Reading a designed interface on acetate kinase, one mutation at a time

The target is acetate kinase from Enterobacteriaceae, an enzyme that interconverts acetate and acetyl phosphate; the chain used here may be only one domain of it. The binder is a 64-residue minibinder. Everything below, structures and effects alike, is a structural model's prediction: plausible, but not tested in the lab.

Target sequence: MGIHIFRQLLPDAPSVAVFDTAFHQTLDEPAYIYPLPWHYYAELGIRRYGFHGTSHKYVSGVLAEKLGVPLSALRVICCHLGNGSSICAIKNGRSVNTSMGFTPQSGVMMGTRSGDIDPSILPWIAQRESKTPQQLNQLLNNESGLLGVSGVSSDYRDVEQAANTGNRQAKLALTLFAERIRATIGSYIMQMGGLDALVFTGGHWRELSARQIGGLP
Starting binder sequence: MRVEVVERYLLPDYPDDDDEDFVAIVFNLDPDDIDDDPNYRWVRVIRVEGGRVRIYRVRLRFTN

Computed backbone of the complex, before any changes:
């Protein structure tokens, strides 16, 4: 069911790690229900599934092991920052919230993905520019994010280089990217009632985490 | 809010076999990490790279 729906929505995204949803099966209804008419959930299976679960589970488990405490004793926020990016709140040893949703498109800003936006923007654009639903999906997943805002690249390092040479849109893209991550972390800290550990992982976590937290070792 | 690293100390190395690199910032783990100055906070920073684990005790300064 869920894999079939993803293939219908993201036919051009063969690298979507559908198996990365297992860790997030522990989400409760307030975390996974979208506030839409009930039949979209009950009949069509529309809900938050989450992604990068293998990564979030692995690094949080290794963290707890190295600290010599059970993971269930820690409130952890794990930030997987790579080609796609997602954030996971972990409490009582289980995923309690995560930023990707029904698909990997939602949540924080990514290299080519917008992340969360006002959904009413889409019908407005569709009418003004005569775009199909497939074209809108392409816009959000492949033409947005760092690429869309910077006008330079989907690669964080290229955008950073352009920003360092004075490109205003590149600088804005990096600032926007960092602010979306910070906002999500803040939200999850409030939901968990505090934070014991903040984890960064993924392809280029070092470059991305330095801007988010000010150059940690 | 802005955070700066002002002091860094490498704790004993604990080598391990690991498939995914990460860094973690750990708060309030050890009672000895409590700082007398409220503008500063001691944390543990755990860096896992290429199967090597490094643990640091780091003093952070928080500024508005």
């Amino acid at each position: 069911m869920g894999i079939h729906i993803f293939r219908q929505l993201l036919p051009d995204a063969p690298s979507v790690a559908v198996f990365d949803t297992a860790f997030h099966q522990t989400l409760d209804e307030p975390a996974y229900i979208y506030p839409l008419p009930w039949h979209y959930y009950a009949e069509l299976g529309i809900r938050r599934y989450g992604f990068h679960g293998t990564s979030h589970k692995y690094v949080s488990g290794v963290l707890a092991e190295k600290l010599g405490v059970p993971l269930s004793a820690l409130r952890v926020i794990c930030c997987h920052l790579g080609n796609g990016s997602s954030i996971c709140a972990i409490k009582n040893g289980r995923s309690v919230n995560t930023s990707m949703g029904f698909t990997p498109q939602s949540g924080v800003m990514m290299g080519t993905r917008s992340g969360d936006i006002d959904p009413s923007i889409l019908p407005w654009i569709a009418q003004r520019e005569s775009k199909t639903p497939q074209q809108l999906n392409q816009l959000l997943n492949n033409e947005s994010g760092l690429l869309g805002v910077s006008g330079v690249s989907s690669d964080y390092r290229d955008v950073e280089q352009a920003a360092n040479t004075g490109n205003r849109q590149a600088k804005l893209a990096l600032t926007l990217f960092a602010e979306r991550i910070r906002a999500t972390i803040g939200s999850y800290i409030m939901q968990m009632g505090g934070l014991d550990a903040l984890v960064f992982t993924g392809g280029h976590w070092r470059e991305l985490s330095a801007r988010q937290i000010g150059g940690l070792p | 809010m802005r955070v700066e690293v002002v002091e860094r100390y490498l704790l004993p190395d604990y080598p391990d076999d690991d498939d995914e690199d990460f860094v973690a910032i750990v708060f309030n783990l050890d009672p000895d990490d409590i700082d007398d100055d409220p503008n500063y906070r001691w944390v543990r920073v755990i860096r896992v790279e290429g199967g090597r684990v490094r643990i640091y005790r780091v003093r952070l300064r928080f500024t508005n």

The site combines helices, a strand and loops on the target. One helix offers Ser55, Tyr58, Val59, Val62, Leu63, Lys66 and Leu67, and another carries Trp205 and Arg206. Between them runs a strand, Ala197 to Thr201. In the starting design, the binder's second strand lies along that target strand, with Val23 and Ile25 pairing backbone to backbone with Phe200 and Leu198. An acidic loop before it, residues 16 to 21, reaches toward Ser55, Tyr58 and Lys66. Each round below changes the current lead, the best design so far.

Round one combines F22Y, V26E and I46E. In the starting design, Phe22 sits among the target's Val59, Val62, Leu63, Val199 and Thr201, while Val26 and Ile46 both rest against Leu67. The trio is expected to reduce affinity sharply, and the model no longer places the complex with confidence, so there are no new contacts to read. A likely reason is that two of the changes put negative charge beside a greasy leucine. The starting design stays the lead.

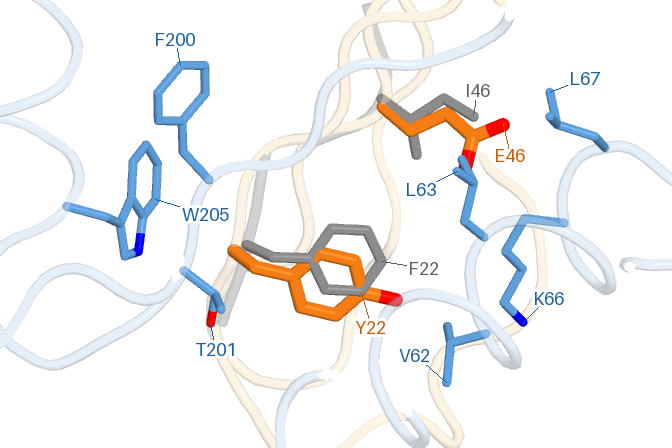
F22Y and I46E laid onto the earlier design's pose, with the old side chains in gray, the new ones in orange and target residues, including Val62, Leu63 and Leu67, in blue. Dashes in these pictures mark polar contacts in a single prediction; the description keeps to bonds found in a majority of the models.

Round two brings V5I, F22W and F27D. Val5 touches the target's Leu216, Phe22 fills the pocket just described, and Phe27 packs against Leu195 and Asp196 while pairing through its backbone with Asp196. Together these mutations are predicted to reduce affinity, again without a dependable placement. One plausible contributor is F27D, which swaps a greasy ring for a negative charge close to the target's own Asp196. The lead is unchanged.

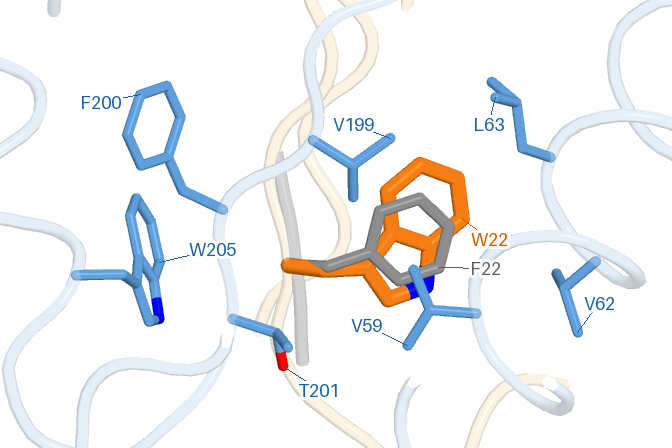
F22W beside the target's Val59, Val62, Leu63, Val199 and Phe200.

Round three is a single mutation, E4D, on the first strand. Glu4 has no lasting contact with the target. The model expects essentially no change in affinity, and Asp4 makes no steady contact either. That fits a swap that keeps the charge at a position away from the interface. The lead stays as it was.

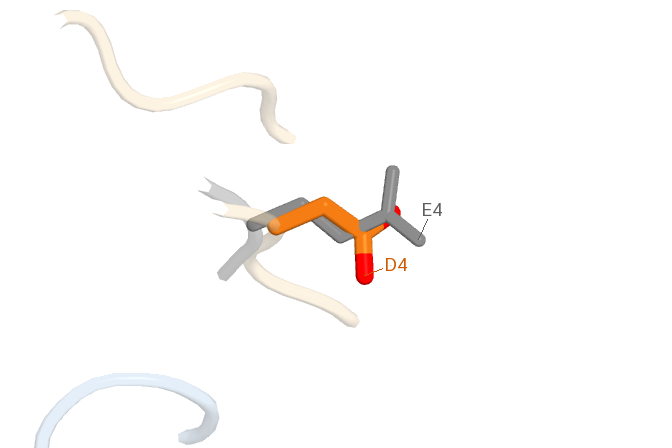
E4D, with no target residue close enough to be drawn.

Round four joins V26I, F27D and L60I. Val26 packs on Leu67, Phe27 holds its place by Leu195 and Asp196, and Leu60 has no steady target contact. Affinity is expected to fall steeply, and the predicted complex loses its clear arrangement. The charge placed near Asp196 may again be part of the problem, though the three changes cannot be separated. The starting design remains the lead.

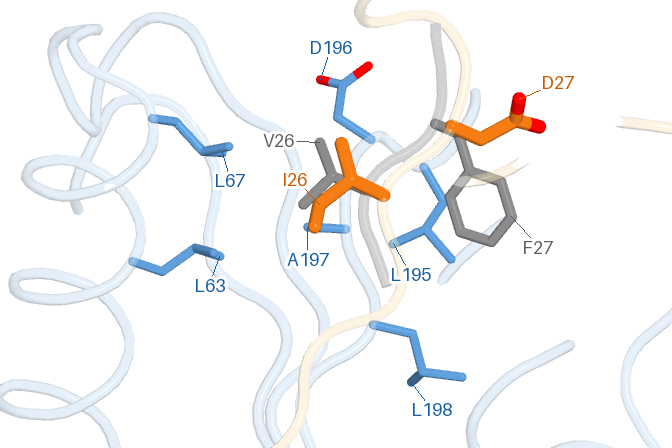
V26I and F27D near the target's Leu67, Leu195, Asp196 and Ala197.

Round five tests R8E, D18N and D21G. Arg8 only grazes Pro217. Asp18 hydrogen-bonds to Tyr58 and packs on it, and Asp21 makes a backbone hydrogen bond to Thr201. This set is predicted to enhance affinity, and it becomes the current lead. The contacts are a mixed picture: Gly21 keeps the bond to Thr201 and adds one to Trp205, but Asn18 touches Tyr58 only lightly and the unchanged Asp16 loses its salt bridge with Lys66. Removing two negative charges from a crowded acidic loop may ease repulsion within it, but no single mutation can claim the gain.

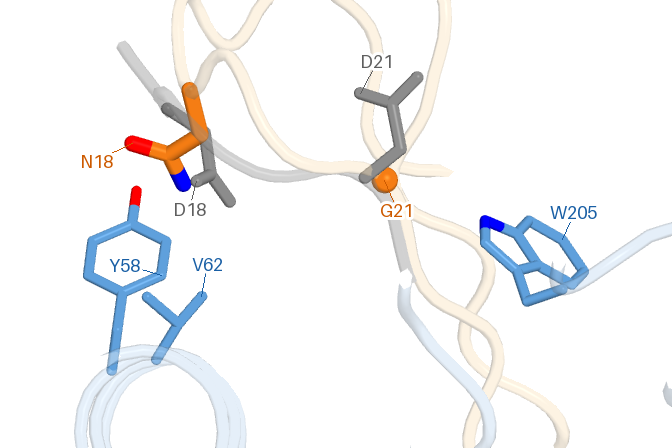
D18N and D21G near the target's Tyr58, Val62 and Trp205.

Round six changes one residue, A24E. Ala24 is a small side chain in the second strand, resting against Leu63. The prediction is a large loss of affinity, with no trustworthy pose. Here the mutation stands alone, so the effect belongs to it: a longer, charged side chain probably cannot be accommodated where a small greasy one fits. The round-five design stays in the lead.

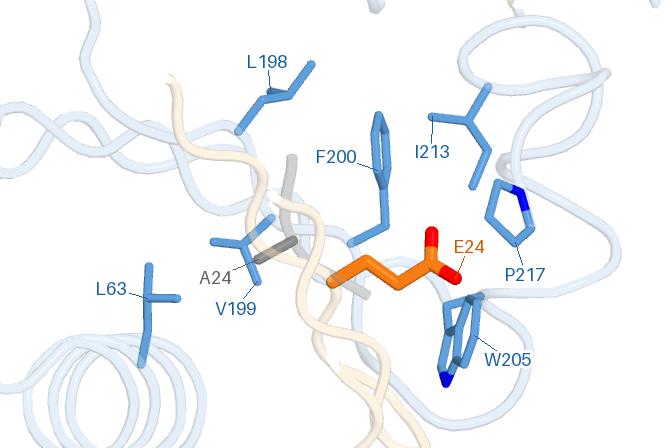
A24E laid onto the earlier design's pose, near the target's Leu63, Val199 and Phe200.

Round seven pairs changes at the edges: Y14L, R47H and E49Q. Tyr14 packs on Lys66. Arg47 hydrogen-bonds to the backbone of Pro217 but sits near the like-charged Arg206, and Glu49 forms a salt bridge with that same Arg206. The combination is expected to reduce affinity. Leu14 and Gln49 keep only faint contact with their old partners, and His47 has none that lasts. Losing the charge pair with Arg206 is a reasonable suspect, since glutamine is neutral. The lead holds.

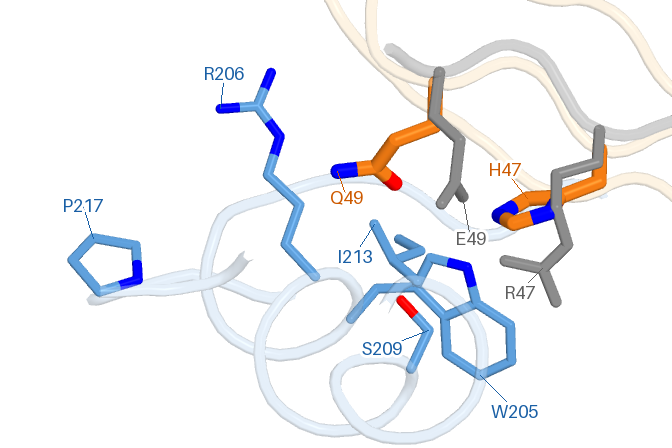
R47H and E49Q near the target's Trp205, Arg206 and Pro217.

Round eight is V23D alone. Val23 pairs with Phe200 along the backbone and packs its side chain on Phe200 and Trp205. The mutation is predicted to reduce affinity. Asp23 keeps the backbone pairing and even gains a salt bridge with Arg206, but it no longer packs on Phe200. A charged group is probably a poor match for this aromatic surface, and the new salt bridge does not seem to make up for it. The lead is unchanged.

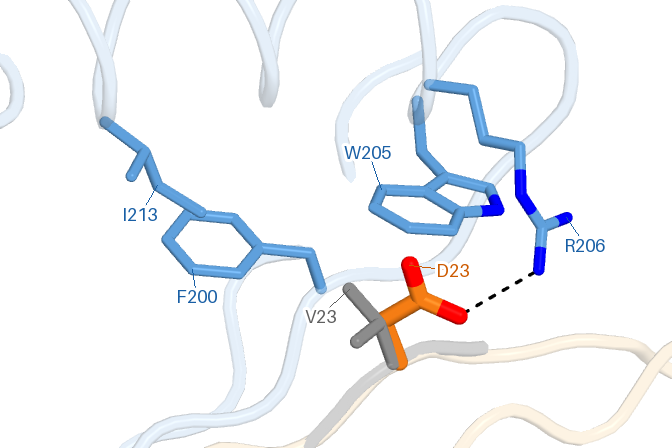
V23D near the target's Phe200, Trp205 and Arg206.

Round nine combines I25R, L29Y and I46L. Ile25 pairs with the backbone of Leu198 and packs on Ile213 and Leu216, while Leu29 and Ile46 both lie against Leu67. A severe drop in affinity is expected, and the model cannot settle on how the partners meet. Putting a positive charge in place of Ile25, among greasy neighbors, is a likely contributor. The same lead carries on.

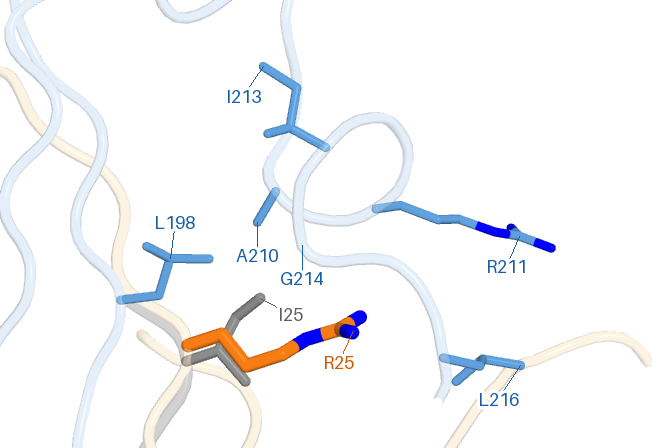
I25R near the target's Leu198, Arg211, Ile213 and Leu216.

Round ten returns to position 23 with V23N, again by itself. The valine still packs on Phe200 and Trp205. Affinity is predicted to drop heavily, with the binding arrangement left uncertain. Asparagine is polar without being charged, so polarity alone may be enough to spoil this spot. The lead does not move.

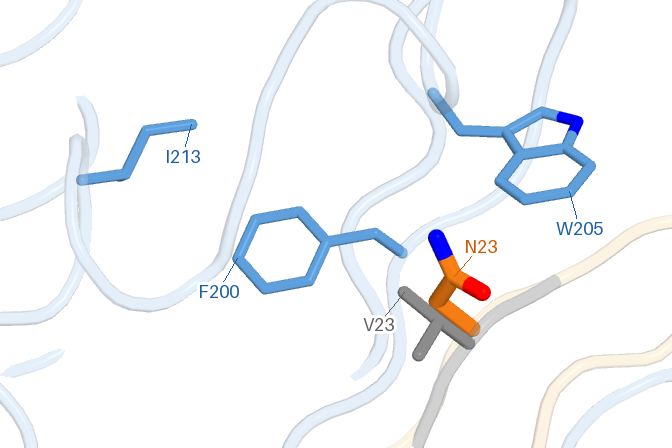
V23N near the target's Phe200, Trp205 and Ile213.

Round eleven introduces Y14R, E20I and F22N. Tyr14 packs on Lys66, Glu20 hydrogen-bonds to Ser55, and Phe22 sits against Val59, Val62, Val199 and Thr201. The model expects a marked loss of affinity and offers no reliable pose. Replacing the large ring of Phe22 with a small polar side chain would plausibly empty a greasy pocket, although the other two mutations may also contribute. The lead stands.

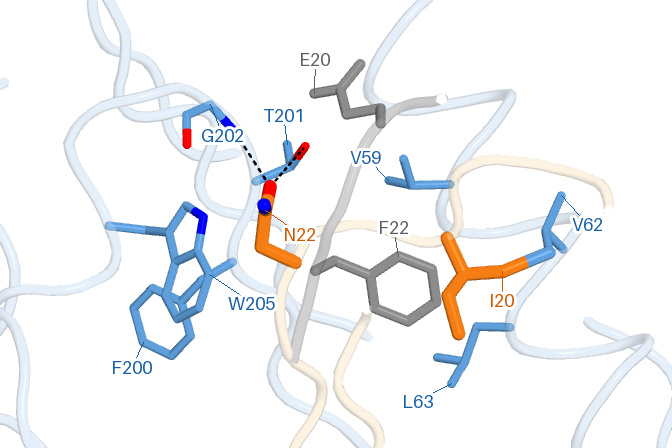
E20I and F22N near the target's Val59, Val62, Leu63 and Thr201.

Round twelve puts V23N together with D16S and V26A. Asp16 has no steady contact in the lead, Val23 packs as before, and Val26 rests on Leu67. The trio is expected to reduce affinity. This time the pose is readable: Asn23 keeps its backbone pairing but loses Phe200, Ala26 shifts to Ala197, and Ser16 finds no lasting partner. The lost greasy contact is a fair explanation, but the contacts do not show why the pose is clearer than with V23N alone. The lead remains.

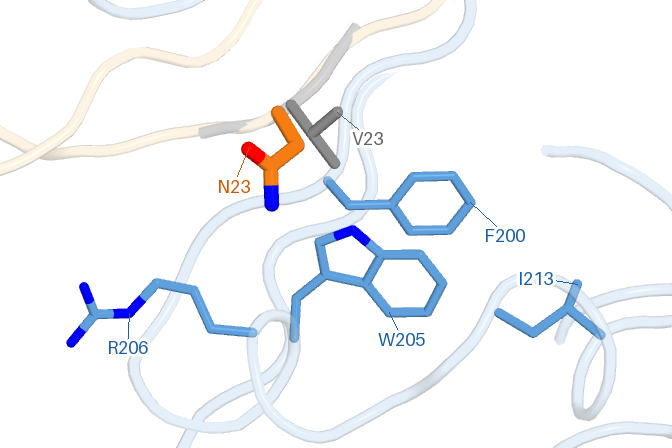
V23N near the target's Phe200, Trp205, Arg206 and Ile213.

Round thirteen is E49K. Glu49 packs on Arg206 and forms a salt bridge with it. The change is predicted to reduce affinity. Lys49 still lies against Arg206, but now two positive charges face each other, which most likely repel. Several contacts with Pro217 disappear as well. The lead is kept.

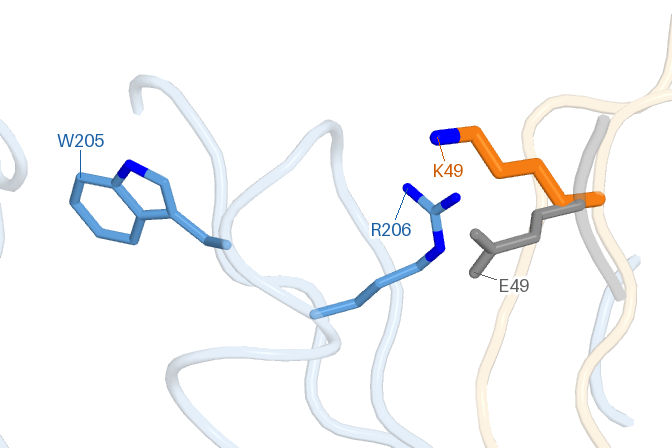
E49K near the target's Trp205 and Arg206.

Round fourteen is D16T, in the loop. Asp16 touches nothing steadily in the lead. This mutation is expected to enhance affinity, and it becomes the current lead. Thr16 hydrogen-bonds to Lys66, and nearby Asn18 gains a hydrogen bond to the same lysine as well as packing on Val62. These added polar contacts probably help, though they do not explain why threonine finds Lys66 when aspartate does not.

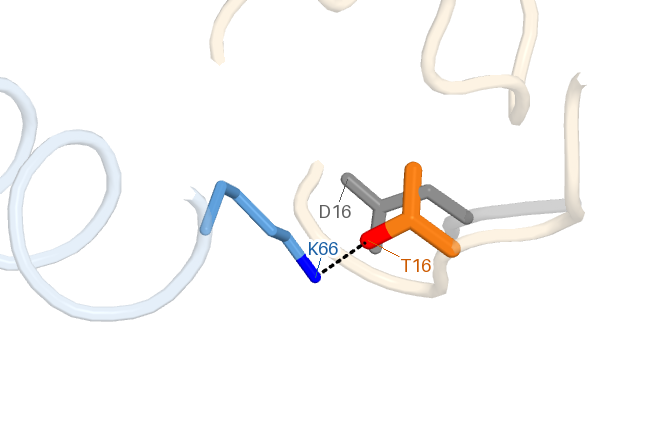
D16T near the target's Lys66.

Round fifteen adds E4D, P12R and L29F. Neither Glu4 nor Pro12 has a steady target contact, while Leu29 packs on Leu67. The set is predicted to enhance affinity, and the design carrying it takes the lead. Phe29 still packs on Leu67, and the unchanged Glu49 now also packs on Trp205. A broader aromatic face against Leu67 may help, but P12R could matter too; E4D made no difference when tried alone.

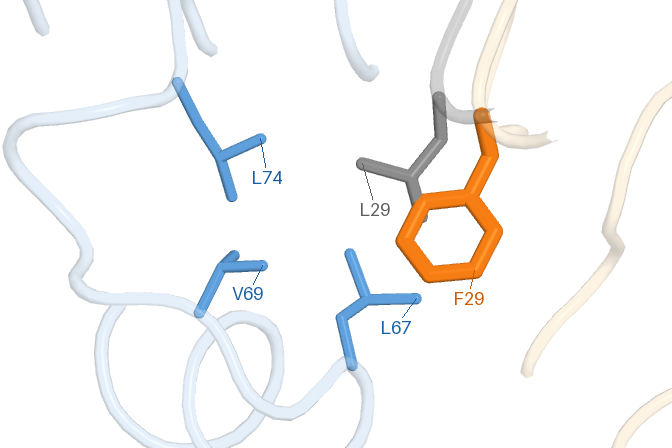
L29F near the target's Leu67, Val69 and Leu74.

This is the best design overall, with a predicted affinity far above that of the start. It carries E4D, R8E, P12R, D16T, D18N, D21G and L29F.

Final binder sequence: MRVDVVEEYLLRDYPTDNDEGFVAIVFNFDPDDIDDDPNYRWVRVIRVEGGRVRIYRVRLRFTN

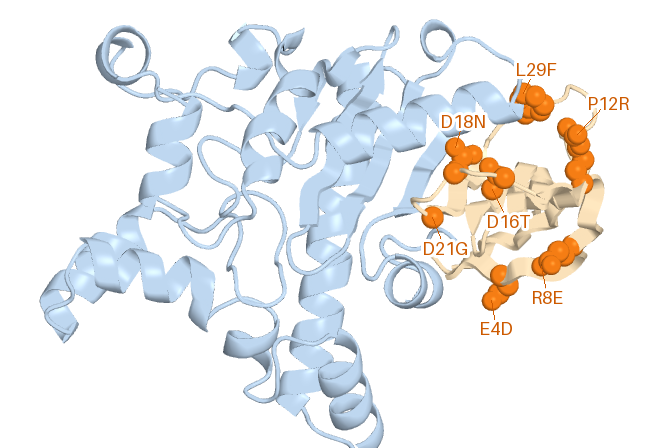
The whole final complex, with the target in pale blue, the binder in pale orange and the side chains that differ from the start as orange spheres.

What does this target want from a binder? The predictions favor a greasy second strand laid along the target's 197 to 201 strand. Position 23 needs a nonpolar side chain such as valine against Phe200 and Trp205; aspartate and asparagine each fail there alone. Position 24 favors something small and greasy, and glutamate is costly. Phe22 fills the pocket around Val59, Val62 and Leu63, and no design replacing it with tyrosine, tryptophan or asparagine does better, though each came with other changes. With the same caution, keep Phe27 rather than aspartate, and keep positions 25, 26 and 46 greasy around Leu198, Leu67 and their neighbors. Position 29 tolerates phenylalanine against Leu67.

At the edges, charge and polarity matter more. Position 49 should be acidic to pair with Arg206, and lysine there is unfavorable. In the loop, Glu20 bonds to Ser55 and Thr201, Gly21 to Thr201 and Trp205 through its backbone, and Asn18 to Tyr58 and Lys66. Threonine at 16 is favored by a test of its own, although its bond to Lys66 is not among the final design's confident contacts. Above all, avoid burying charged or polar side chains against the greasy center of this site.